Student: The target is the THD domain of human tumor necrosis factor ligand superfamily member 4: QVSHRYPRIQSIKVQFTEYKKEKGFILTSQKEDEIMKVQNNSVIINCDGFYLISLKGYFSQEVNISLHYQKDEEPLFQLKKVRSVNSLMVASLTYKDKVYLNVTTDNTSLDDFHVNGGELILI

The starting design is a 94-residue minibinder: SPREAEEEAIYQEIKRRVYRMHRQIMERYGRELTPENIRYLEAAREALLHIFRRAIVVLVDELPPDELVEGLERIFENFMLQLVDKNLREQRAQ

A model of the two together, with the target as the first chain:
Amino acid sequence: QVSHRYPRIQSIKVQFTEYKKEKGFILTSQKEDEIMKVQNNSVIINCDGFYLISLKGYFSQEVNISLHYQKDEEPLFQLKKVRSVNSLMVASLTYKDKVYLNVTTDNTSLDDFHVNGGELILI
Amino acid sequence: SPREAEEEAIYQEIKRRVYRMHRQIMERYGRELTPENIRYLEAAREALLHIFRRAIVVLVDELPPDELVEGLERIFENFMLQLVDKNLREQRAQ
């Protein structure tokens, strides 16, 4: 069989596992990409471009979840009063954008909050 | 391989839906768009299909095929309708 190799697809698969009240989600990745890497609670974008983003997870309680890329801008994505997320989206991101998740509730404590299968993929 | 065949099948399905939807958008809005707007929408379609092909390779094991196709189709529709709306507003402002 003739192997037809093409350039490695640049992507990052990030798992969000534990939520810490003042720090947000702890993000982990098994492999860092040259263009995208995890730093603290964010994915750092080191190349301008269009990114396809997959976000999924199951929440232990009803929450409001949003995905952000800059602190003072409208979020890329948000859902209110949900127990899960399974969404695809596309975004234009630029050098040094920091992609992160935010979680809030209306009147419920997040002290015992956890996520099963929390996963964020940027392509 | 079986994986490559599955990826190709998913891609051909989304490509079919994308071209069908592009045709529908042109039927509804094409008379109100300039030739340059139309060429830009065609280029945007091809750029999105390129992104979708890469996304399928990454996501085929992460999402059920039906959810993947539906999600990519929704992305295409939203993106293209936003471009149409932007083009029509810019024509009005000129």

How does it sit?

Tutor: Its second and third helices lie across the target's strands. Binder I51, F52, A55 and I75 gather around target L52, while binder V58 and L59 meet target I123 and binder F79 covers target F50. Binder E62 adds a salt bridge to target K13. All structures and binding outcomes here come from a model's predictions, not from measurements.

Student: Taking that as the reference, can I order A55F without worrying about losing binding?

Tutor: No, predicted binding drops sharply. Binder A55, on helix 2, rests its methyl group against target L52. With phenylalanine, no reliable binding arrangement emerges, suggesting there is no room for a ring.

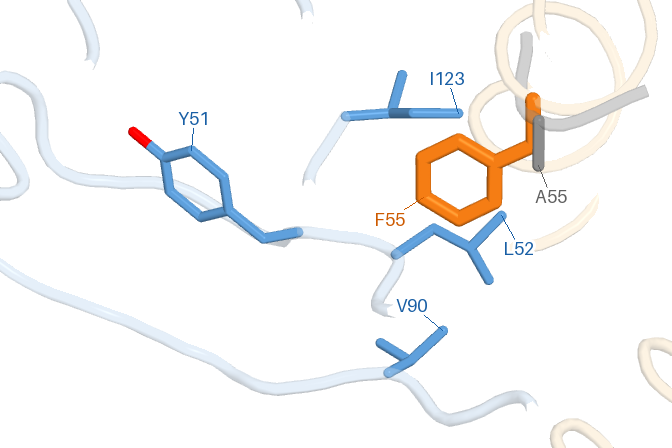
A55F is shown near target Y51, L52, V90 and I123, with the old side chain gray, the new one orange and target residues blue. These views use one predicted model apiece and draw its polar contacts as dashes; the text counts only contacts that most of the models share.

Student: Does A5R/M21K/L72I gain or lose affinity compared with the reference?

Tutor: It probably loses affinity, though the prediction is uncertain. The two helix 1 positions make no lasting target contact either way. On helix 3, L72 grazes target L52 and L88, whereas isoleucine grazes only L88. Binder E62 also loses its salt bridge, but no single change can be blamed.

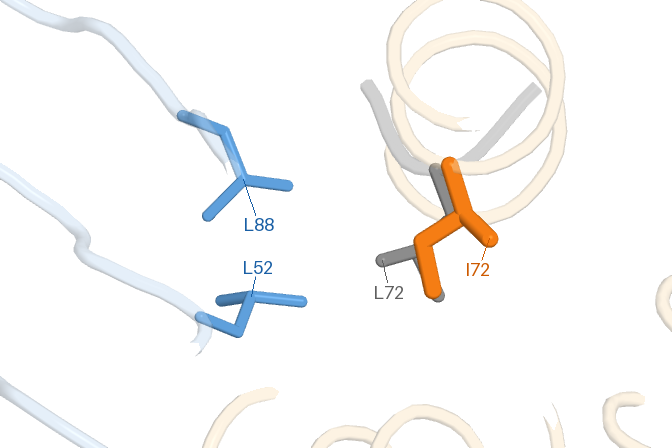
L72I is shown beside target L52 and L88.

Student: Is L68M worth synthesizing if my goal is tighter binding?

Tutor: No, it is predicted to bind far worse. Binder L68, on helix 3, only brushes target L88, yet methionine leaves the binder without a convincing placement. So light a contact doesn't explain so large a loss.

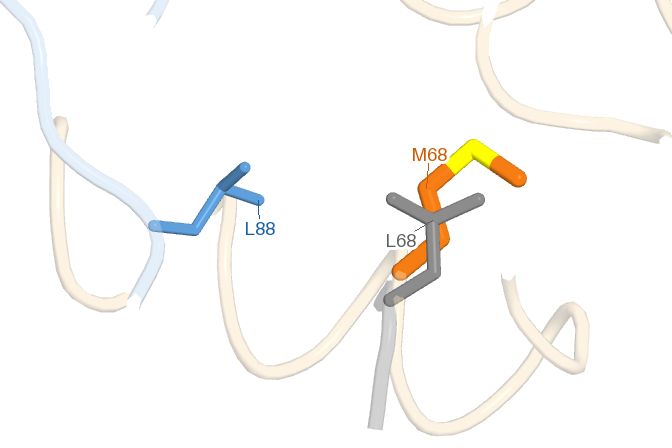
L68M is shown beside target L88.

Student: After A55L/V57I, does the binder hold the target more or less avidly?

Tutor: Much less avidly, the model suggests. These helix 2 residues normally touch target L52 and I9, respectively, and the variant finds no dependable fit. Crowding at binder position 55 would agree with A55F, although V57I may contribute.

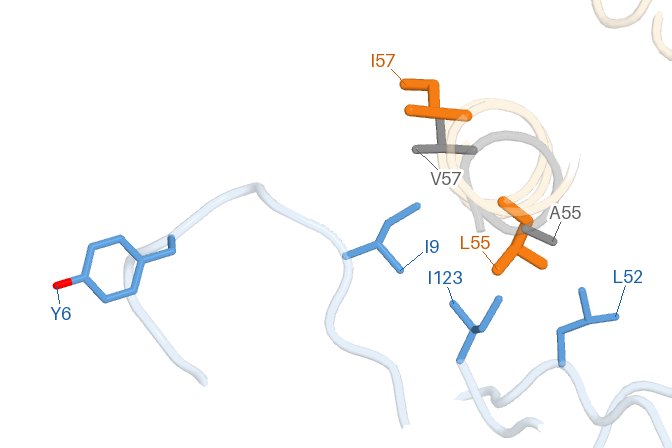
A55L/V57I is shown with target Y6, I9, L52 and I123.

Student: Suppose someone swaps in E67S/L68V/I75V. Is that an upgrade?

Tutor: No, a predicted downgrade. All three shorten helix 3 side chains. Serine loses E67's hydrogen bond to target N86, V68 no longer reaches target L88, and V75 keeps target L88, M89 and V90 but lets go of L52. Their effects can't be separated.

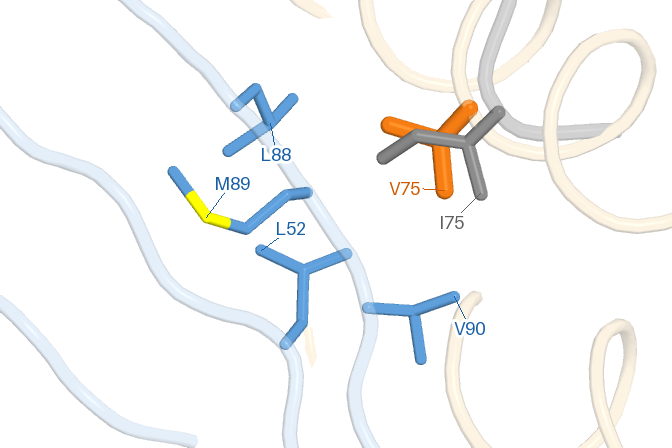
I75V is shown with target L52, L88, M89 and V90.

Student: What would you expect from I51L?

Tutor: Expect stronger binding, probably. On helix 2, isoleucine touches target L52, while leucine reaches target F50 as well. Moving the branch point away from the backbone seems to fit the same hydrophobic bulk better to this patch. This variant becomes the reference.

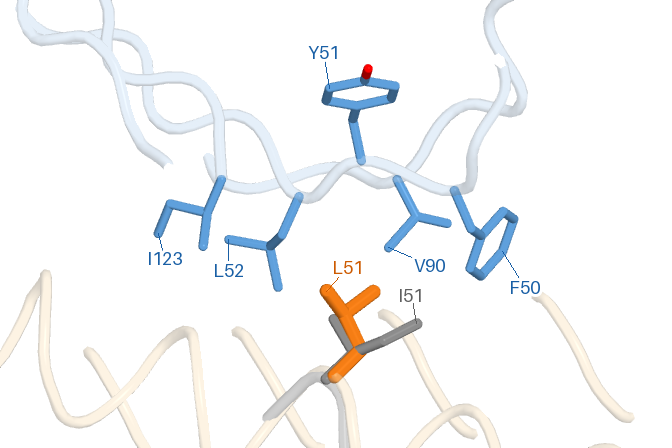
I51L is shown with target F50, Y51, L52, V90 and I123.

Student: Can I order L48M/V58D/G71F without risking binding?

Tutor: No, computed binding falls steeply, and the binder has no trustworthy placement. In the reference, L48 makes no stable contact, V58 lies against target S11 and I123, and G71 skims target L88. Burying aspartate's charge or replacing glycine with a ring could each be costly.

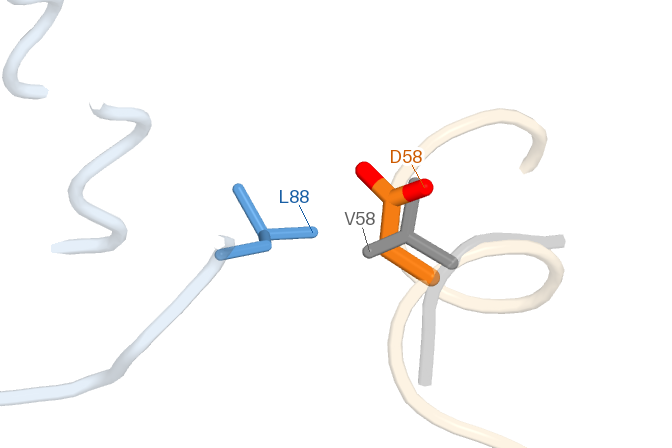
V58D is shown with target L88, with the old binder laid onto the new pose.

Student: Does F79M gain or lose affinity?

Tutor: Neither; predicted affinity is about the same. This helix 3 side chain trades target F50 for V90. Binder L51 also loses target F50, while binder E62 gains a salt bridge to target K56. These shifts may cancel, and the reference keeps F79.

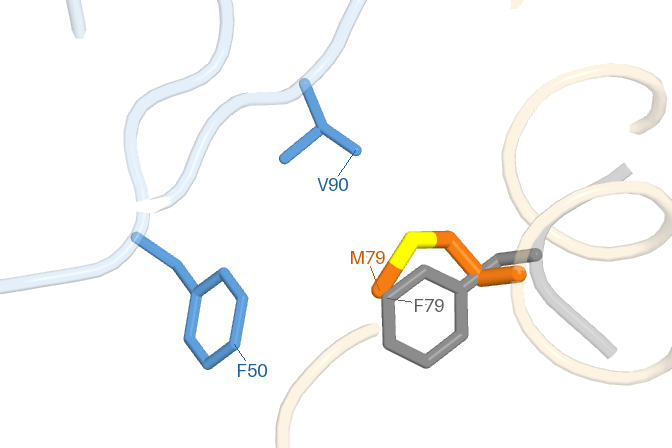
F79M is shown with target F50 and V90.

Student: Is L68F worth making for tighter binding?

Tutor: No, it is expected to bind worse. The ring contacts target L88 more fully than leucine does, but binder E67 loses its hydrogen bond to target N86, and binder I75 loses target L52. The ring may improve its own contact by displacing its neighbours.

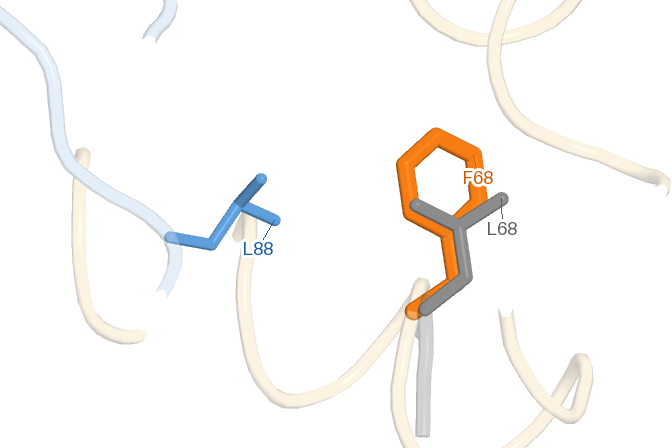
L68F is shown beside target L88.

Student: After L59I/E62D/L72I, is binding more or less avid?

Tutor: Far less avid, by prediction. On helix 2, L59's packing against target I121 and I123 gives way to glancing contacts. Aspartate keeps E62's charge but loses the salt bridge to target K13 and the backbone hydrogen bond to target K56, so reach may matter. Binder I72 has no steady partner.

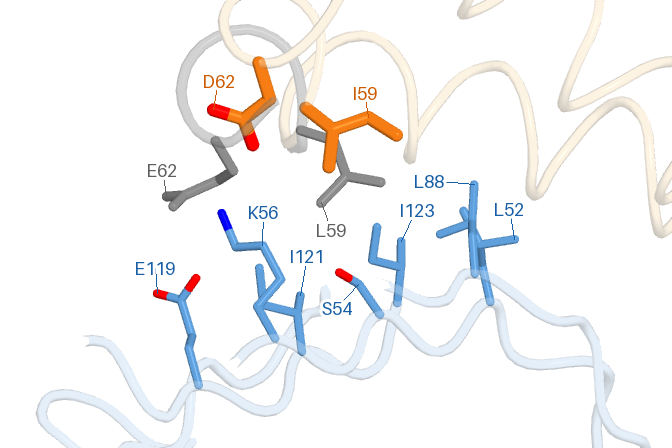
L59I/E62D is shown with target L52, K56, L88, I121 and I123.

Student: Would swapping in L59V/E67A be an upgrade?

Tutor: No, a large downgrade in the model, with no well-defined complex. Valine may be too short to replace L59 against target I121 and I123, and alanine's side chain cannot make E67's hydrogen bond to target N86. Either could matter.

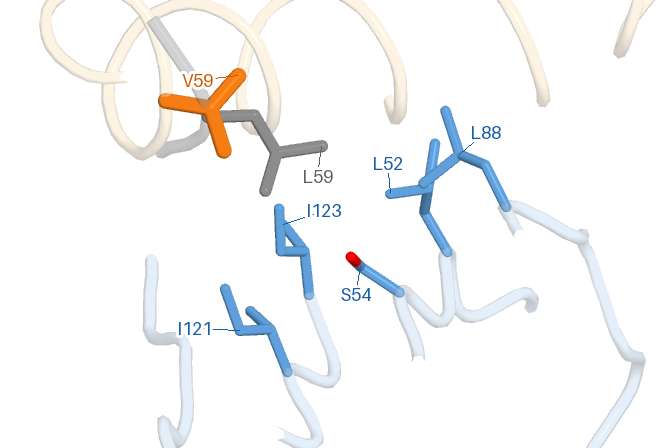
L59V is shown with target L52, S54, L88, I121 and I123.

Student: What should I expect from K15R/A44V/L63Y?

Tutor: Expect slightly stronger binding. In the binder's loop, L63 touches only target L88. Tyrosine keeps that contact, leans on target S54 and K56, and hydrogen-bonds to S54, which plausibly suits this partly polar edge. On helix 2, V44 newly brushes target F50, while position 15 stays out of contact. The credit can't be divided, and all three enter the reference.

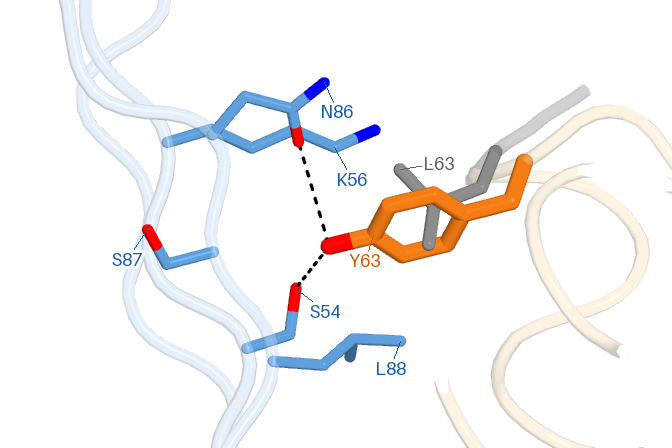
L63Y is shown with target S54, K56, N86, S87 and L88.

Student: Can I order L51W/L59Y/E62R and count on keeping binding?

Tutor: No, modelled binding is far weaker, with no credible docking. Large rings may overfill the spaces where L51 meets target F50, Y51, L52 and I123 and where L59 meets target I123. Arginine also reverses a charge that pairs with target K13 and K56 in the reference.

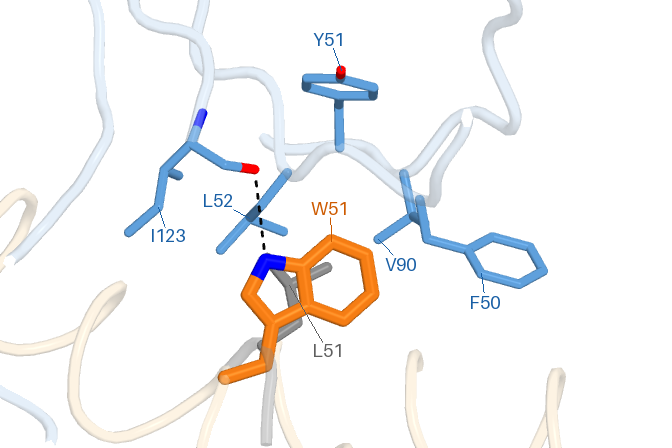
L51W is shown with target F50, Y51, L52, V90 and I123.

Student: Does E6L/I75A gain or lose affinity?

Tutor: It gains predicted affinity. Position 6, on helix 1, has no regular target contact before or after. A75 gives up target L88 and V90 and keeps M89, while binder L48 and F52 now reach target V90 and binder L72 settles on target L52. Alanine may let the helices seat differently, but it isn't tested alone, and the earlier variant containing I75V fares worse, so smaller is no general rule. Both changes join the reference.

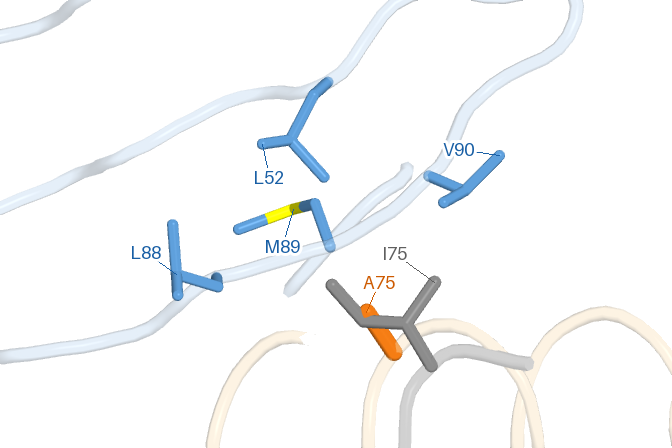
I75A is shown with target L52, L88, M89 and V90.

Student: Is M21I/V58I/Y63R worth synthesizing for tighter binding?

Tutor: Probably not; computed binding looks unchanged. Arginine preserves tyrosine's hydrogen bond to target S54 and adds others to target N86 and the S87 backbone. Binder I58 keeps target I123 but loses I9, and position 21 remains out of contact. Gains and losses may offset each other, and the reference stands.

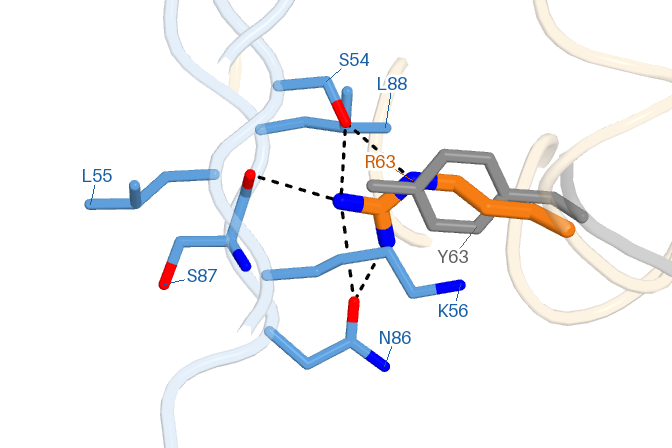
Y63R is shown with target S54, K56, N86, S87 and L88.

Student: Which design comes out best overall?

Tutor: The one carrying E6L/K15R/A44V/I51L/L63Y/I75A, predicted to bind far better than the start, with a confidently modelled interface: SPREALEEAIYQEIRRRVYRMHRQIMERYGRELTPENIRYLEAVREALLHLFRRAIVVLVDEYPPDELVEGLERAFENFMLQLVDKNLREQRAQ

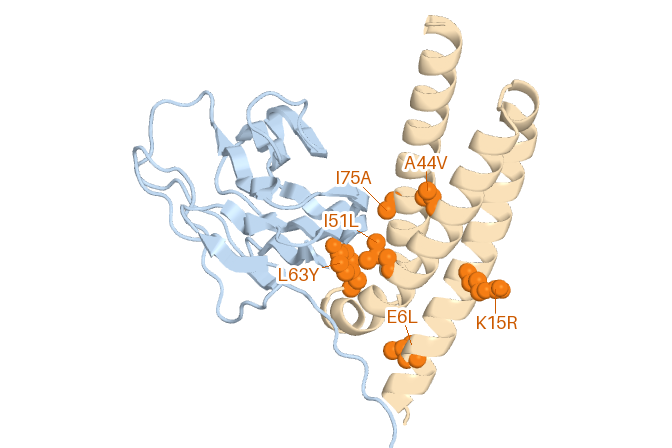
The whole final complex is shown with the target pale blue, the binder pale orange and side chains that differ from the start as orange spheres.

Student: So what does this target want from a binder?

Tutor: The predictions favor a closely fitted hydrophobic face over target F50, L52, V90 and I123. Binder helix 2 supplies most of it through V44, A47, L48, L51, F52, A55, V58 and L59. The clearest single-change evidence supports leucine over isoleucine at 51 and a small residue at 55. On helix 3, they favor leucine at 68 and 72, alanine at 75 in this setting, and either phenylalanine or methionine at 79.

At the polar edge, they favor glutamate at binder position 62, reaching target K13, and a long hydrogen-bonding side chain at binder position 63, such as tyrosine, facing target S54. They argue against bulk at binder position 55 and against replacing L68. Less directly, because the changes come in groups, they also disfavor tryptophan at 51, aspartate at 58, replacing L59, and shortening E62 or reversing its charge.